# Side-chain changes in a minibinder against a DUF86 domain-containing protein

A lone tryptophan marked the largely helical site on the target, a DUF86 domain-containing protein from Pseudomonadota. Acidic residues followed it along its helix, and several arginines lay elsewhere in the site. All structures and binding effects described here came from computation, and none was measured.

Target sequence: MRADAKDAGHLWDMLESARETRQLLHGYTLGKLLADARTRRALERTLEVLGEAANRVSVPMREAQPRIPWAKIIGQRNVIAHGYAVIDHSRLYRTVTEDVPGLIAELEQIVKALETDPE

Starting minibinder, 89 residues: MELTPEEERYLRMWAYRYAMQRKLARKSSKIFGGGEEALREFAEEVMANSIRNFADMLEILKGRPLTEEEFAFAAREVRRYAREYERQL

Predicted starting complex, target first:
Amino acid sequence: MRADAKDAGHLWDMLESARETRQLLHGYTLGKLLADARTRRALERTLEVLGEAANRVSVPMREAQPRIPWAKIIGQRNVIAHGYAVIDHSRLYRTVTEDVPGLIAELEQIVKALETDPE
Amino acid sequence: MELTPEEERYLRMWAYRYAMQRKLARKSSKIFGGGEEALREFAEEVMANSIRNFADMLEILKGRPLTEEEFAFAAREVRRYAREYERQL
Repeated sequence: MRADAKDAGHLWDMLESARETRQLLHGYTLGKLLADARTRRALERTLEVLGEAANRVSVPMREAQPRIPWAKIIGQRNVIAHGYAVIDHSRLYRTVTEDVPGLIAELEQIVKALETDPE
Repeated sequence: MELTPEEERYLRMWAYRYAMQRKLARKSSKIFGGGEEALREFAEEVMANSIRNFADMLEILKGRPLTEEEFAFAAREVRRYAREYERQL
């Protein structure tokens, strides 16, 4: 079954947002991030965008891509967007350093498959 | 209005993301059989989202809200850069 026409764009948007989290933290230790409020806000916004894009991917597509941790990605966006009292930037740092590289690899394969015409 | 190099990088990023999302949707729609109206509506939604996200990042980088003039400038620049990327893609 072919993906919904919008899904390819939303998946690509997730990939670009995930890549941006890596770019934002390039050369950052956790300590440097904790000392840099502007970069923390930029990281929060970028992770929020990632989760918004994930939420817009159709349910059939999400079910077809079970290696992507959809609930975790969308849940993290909800925590950030709803203004819970304390955002745990150490946890966000670990998400970007430990989990996002694998997410990027999965998204690259999915997007590449959707871009390629059979011909 | 002059953008810093960092602000311009985000401008390029959000304009490129619009152009690519539209390209991918058009490609999928031809295979999937979607209509031109649906593609136009999607493009409008993505453009509005790209402008909002670029403006939001500008506010973060500047540490303050944008003025109406700054927002209008941001919107025009996203549209201008997006046209350039669409020609390339």

Binder helix 1 ran along target W12, D13, E16 and E20, while helix 2 met target R38, R41, A42 and R45. Each variant was made from the current lead, initially the starting design, and compared with it. All changes refer to the binder.

## M13L

M13, in helix 1, rested against target E20. With leucine in its place, binding was predicted to persist essentially unchanged. L13 only grazed E20, suggesting that close packing here mattered little. The change was not kept.

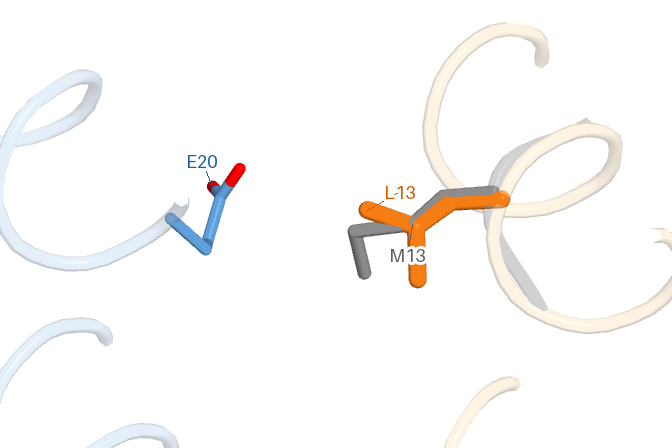
M13L beside target E20, with the old side chain gray, the new one orange and target residues blue. Dashes in these pictures mark polar contacts in a single prediction; the text goes by what most predictions agree on, which may be fewer bonds.

## R17E, F32L and R52W

In helix 1, R17 formed a salt bridge with target D13, hydrogen-bonded to its backbone and to S17, and lay against W12 and E16. Binder F32 touched target R2, and R52 in helix 2 sat near the like charges of target R45 and R56. Relative to the current lead, the three changes seemed to strongly disfavor the modelled complex and were dropped. The variant could not be placed reliably. Repulsion between the new glutamate and the acidic target helix was possible, but no change was isolated.

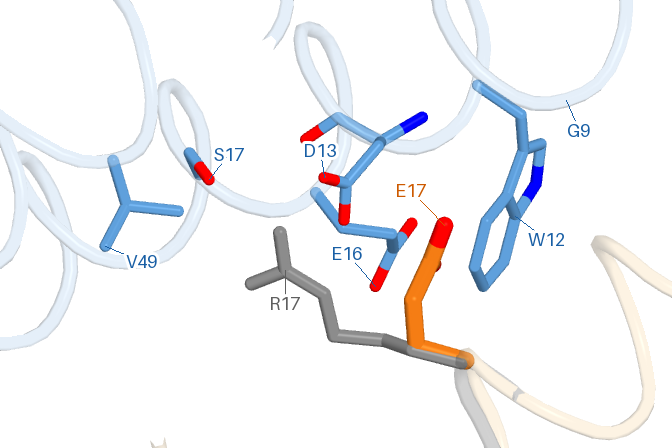
R17E near target W12, D13, E16 and S17, with the variant superimposed on the earlier design's pose.

## D56V

D56, in helix 2, formed a salt bridge with target R45. Carrying D56V, the binder made a predicted interaction that roughly matched that of the current lead. Valine still leaned on R45, so the charge pair appeared dispensable. The lead kept its aspartate.

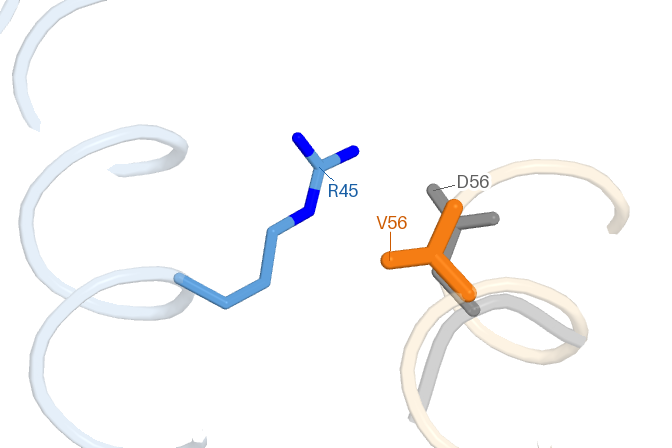
D56V beside target R45.

## Q21R

Q21, in helix 1, lay over target G9 and D13. After Q21R, the computed affinity was higher, and this variant became the current lead. Arginine preserved those contacts, reached target H10, hydrogen-bonded to the G9 backbone and formed a salt bridge with D13. Its length and positive charge probably suited a spot where glycine left the backbone accessible beside a carboxylate.

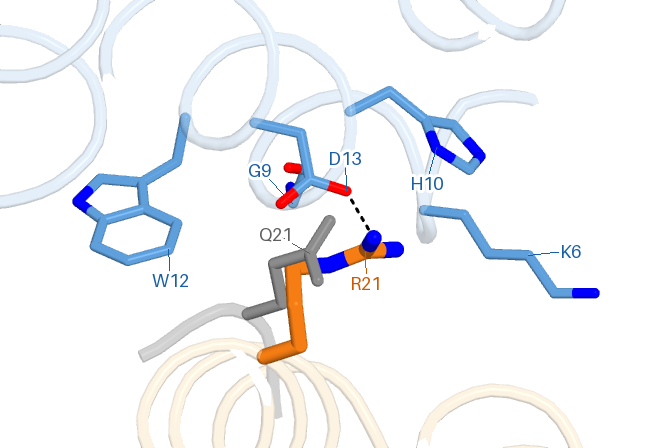
Q21R among target G9, H10 and D13.

## R17Q

R17 engaged target W12, D13, E16 and S17 from one helical turn before R21. Glutamine here sent predicted affinity sharply down and was not adopted. Q17 still hydrogen-bonded to D13 and touched E16, but the salt bridge and the contacts with W12 and S17 were gone. The shorter, neutral side chain apparently could not replace arginine in an otherwise unchanged binder.

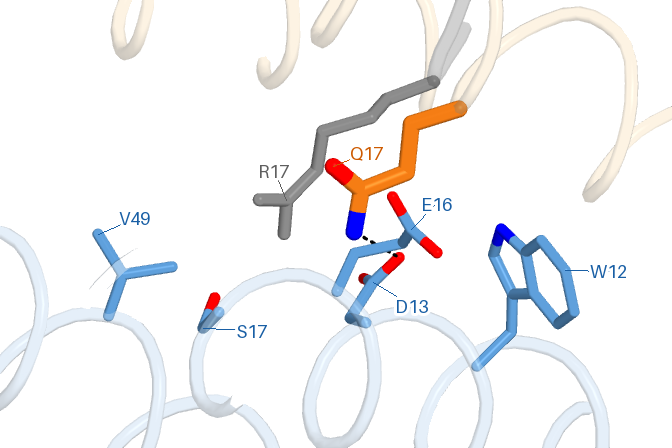
R17Q with target W12, D13, E16 and S17.

## R17D, F42L and D56G

R17 paired with target D13, while in helix 2 F42 touched target K6 and D56 paired with target R45. When all three changes were applied, binding was expected to stay about the same, and the current lead stood. D17 hydrogen-bonded to target W12 but sat near the like charge of D13. L42 touched target M1 and K6, and G56 had no lasting partner. New packing by binder M13, L24 and K27 may have offset the losses, although the contacts did not fully explain this tolerance.

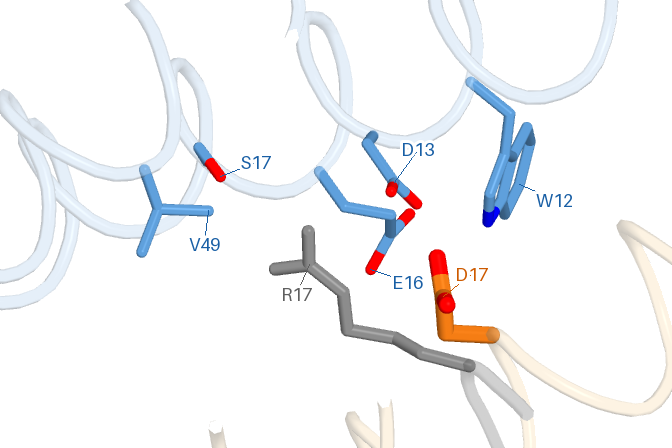
R17D with target W12, D13, E16 and S17.

## R17K, F42M and L61T

Besides R17 at target D13 and F42 at target K6, this variant altered L61 in helix 2, which met target R38 through packing and a backbone hydrogen bond. Compared with the current lead, the combination appeared to make complex formation far less favorable in the prediction and was discarded. No dependable binding arrangement emerged. Conserving the positive charge at position 17 was insufficient here, but the cause could not be assigned to one change.

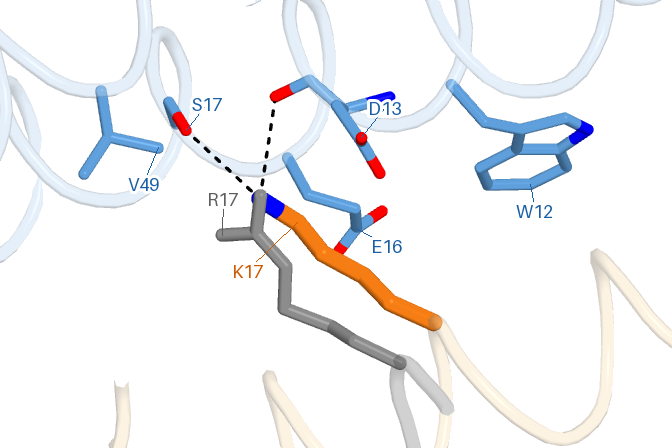
R17K with target W12, D13, E16 and S17.

## W14V

W14, in helix 1, rested on target V49. With valine there, the binder formed a much weaker modelled interaction, so tryptophan stayed. V14 made no stable target contact, and binder R17 and R21 both lost hydrogen bonds to the target backbone. The large ring may have supported these arginines as well as covering V49.

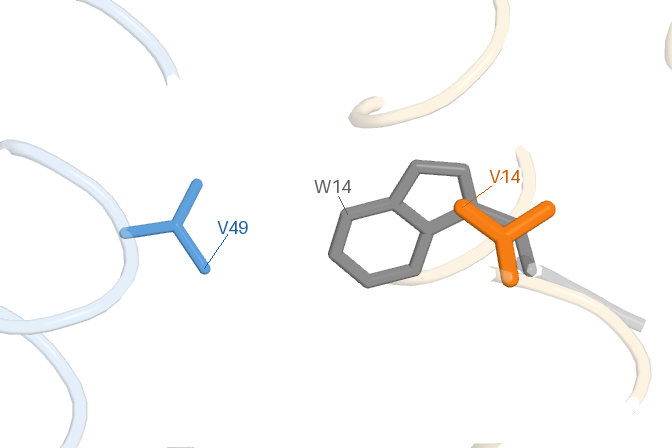
W14V opposite target V49.

## I31V

I31, in helix 1, touched the target's terminal E119. After I31V, predicted affinity was about the same, and the change was not kept. The smaller valine lost that contact, which therefore seemed to contribute little.

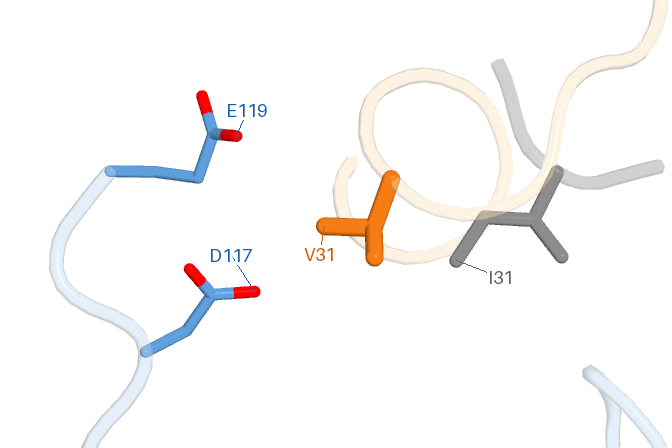
I31V near target D117 and E119, with the old binder superimposed on the new pose.

## R9F

R9, early in helix 1, formed a salt bridge with target E20. Computed affinity stayed roughly flat with R9F, leaving the current lead in place. Phenylalanine found no consistent partner, suggesting that this salt bridge was also expendable.

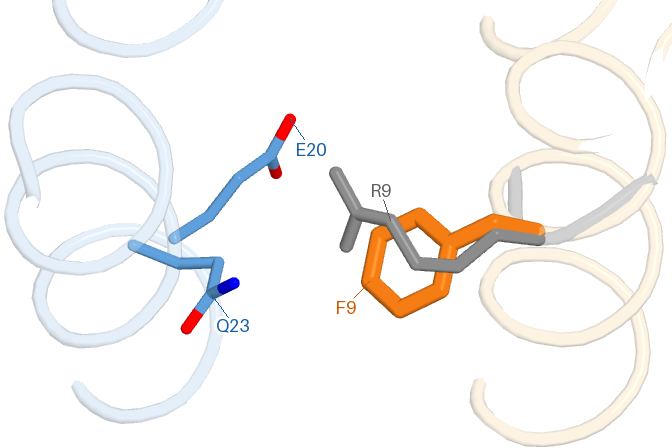
R9F near target E20 and Q23.

## R17I, F32Y and F42I

R17 held its network around target D13, F32 had no stable contact in the current lead, and F42 touched target K6. When the three were changed together, binding was predicted to weaken greatly, and none was retained. I17 touched only target E16, Y32 met target R2, and I42 lost its contact. Removing the polar network was a plausible cause, as with R17Q, though the other changes may have contributed.

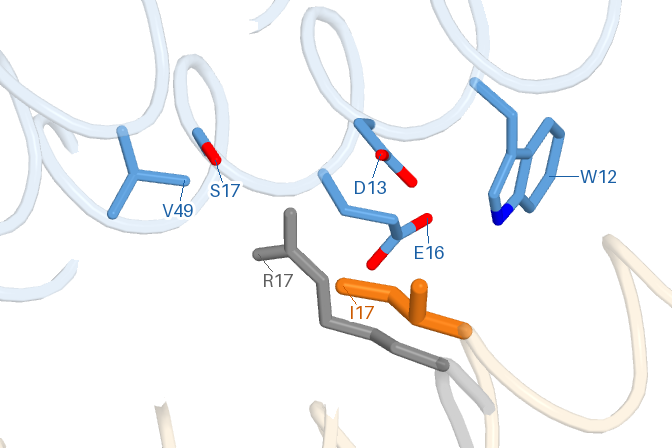
R17I with target W12, D13, E16 and S17.

## R21Y

R21 contacted target G9 and H10 and paired with D13. Relative to the current lead, tyrosine seemed to strongly disfavor the computed complex and was rejected. Y21 hydrogen-bonded to all three residues but could not supply the salt bridge. Binder M13 and L61 also lost their contacts with target E20 and R38, respectively. The missing charge, or a shift imposed by the rigid ring, may have outweighed the added hydrogen bonds.

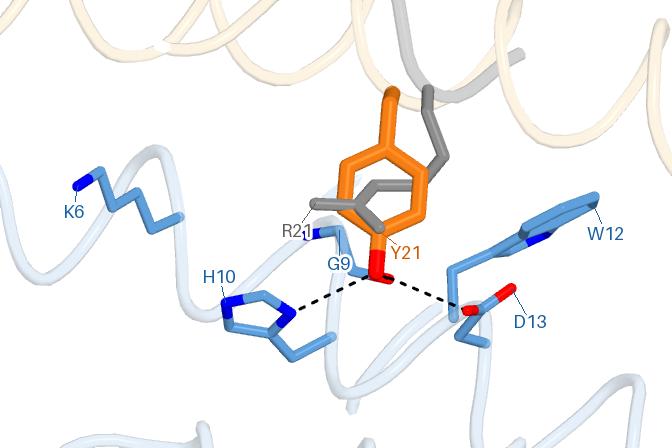
R21Y among target G9, H10 and D13.

## I31R, F32L and N49Q

I31 touched target E119, whereas neither F32 nor N49, in helix 2, had a stable partner. Carrying all three changes, the binder formed a stronger predicted interaction and became the current lead. R31 lay against E119 and hydrogen-bonded to its backbone, L32 settled on target A5, and Q49 only brushed target R45 and R56. A closer fit near the target's two chain ends was a likely reason, although no single change could be credited.

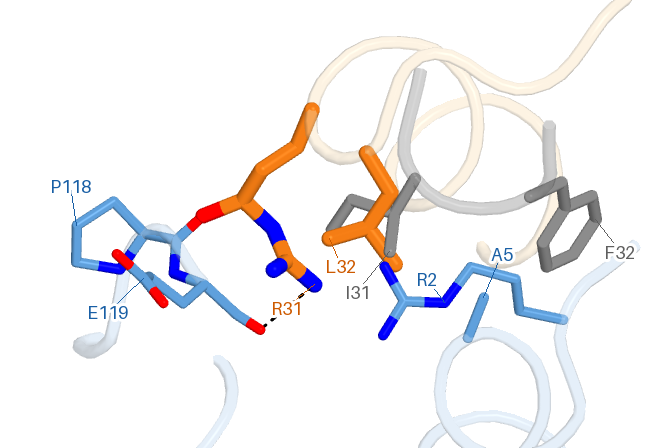
I31R and F32L near target R2, A5, P118 and E119, with the old binder superimposed on the new pose.

## Y16E

Y16, in helix 1, lay against target W12. After Y16E, the expected affinity was lower, so tyrosine remained. The glutamate made no persistent contact. Exchanging an aromatic ring for a carboxylate probably removed useful cover from the tryptophan.

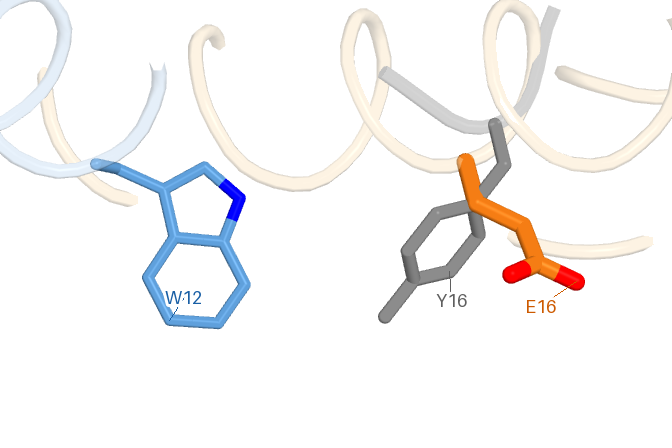
Y16E beside target W12.

## F42Y

F42 now touched target M1 and K6. The affinity prediction for F42Y was level with that of the current lead, which was retained. Tyrosine made the same contacts, and its hydroxyl apparently added nothing.

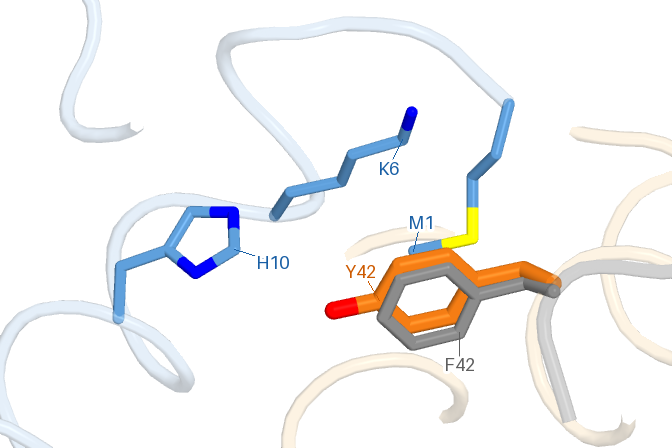
F42Y near target M1, K6 and H10.

## A38R

A38, in helix 2, only skimmed target M1. With arginine substituted, binding was predicted to weaken, and the change was dropped. The new side chain likewise hardly met M1, so the contacts offered no explanation.

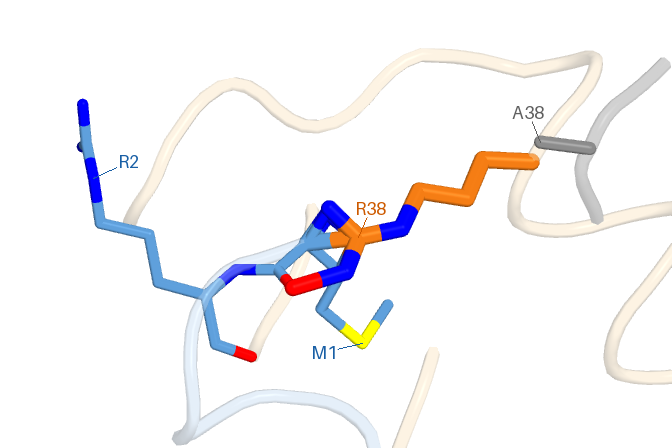
A38R near target M1 and R2.

## R21Q

R21 now hydrogen-bonded to target H10 as well as the G9 backbone, and still paired with D13. Against the current lead, restoring glutamine seemed to disfavor binding in the model, and arginine stayed. Q21 touched G9 and D13 without those polar bonds, supporting their value in a second sequence background.

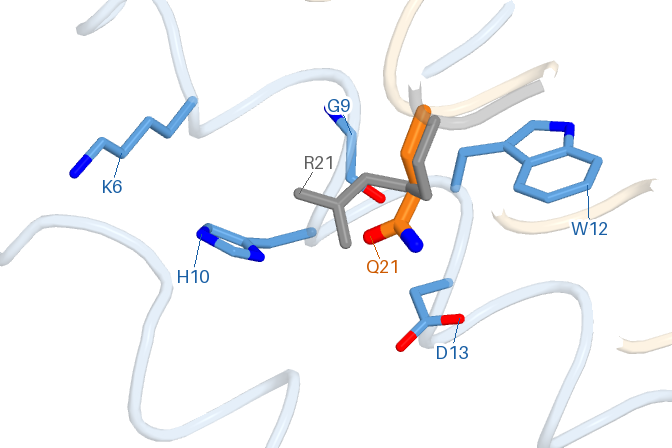
R21Q among target G9, H10 and D13.

## R9P, W14Y and D56N

R9 and D56 formed salt bridges with target E20 and R45, respectively, and W14 now lightly touched target V49. With these changes, the modelled interaction was far weaker than that of the current lead, and the variant was set aside. P9 had no stable contact, Y14 grazed target E20 and V49, and N56 scarcely reached R45. Because R9F and D56V had been tolerated, helix distortion by proline or loss of the tryptophan seemed likelier causes than the missing salt bridges.

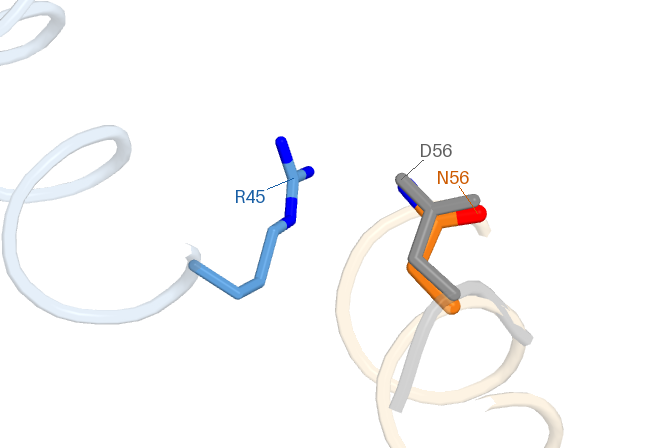
D56N beside target R45.

## What the predictions favored

The best design combined Q21R, I31R, F32L and N49Q. It was predicted to bind far better than the starting design, with a confidently modelled interface.

Final sequence: MELTPEEERYLRMWAYRYAMRRKLARKSSKRLGGGEEALREFAEEVMAQSIRNFADMLEILKGRPLTEEEFAFAAREVRRYAREYERQL

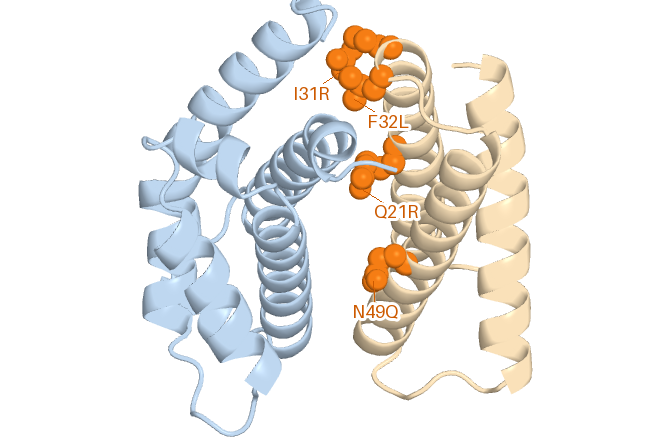
The whole final complex, with the target pale blue, the binder pale orange and side chains that differ from the start as orange spheres.

The predictions favored an interface carried by binder helix 1, with arginines at positions 17 and 21 converging on target D13. Glutamine served less well at either position, as did tyrosine at 21, and replacement of R17 was tolerated only as aspartate alongside F42L and D56G. Large aromatic side chains were preferred at position 14, near target V49, and at position 16, against target W12. Binder R31, L32 and Q49 were favored as a group.

The salt bridges from binder positions 9 and 56 appeared individually optional, while position 13 accepted leucine and position 42 tyrosine. The predictions argued against shrinking W14 to valine, placing glutamate at 16 or arginine at 38 and, less certainly, introducing proline into helix 1.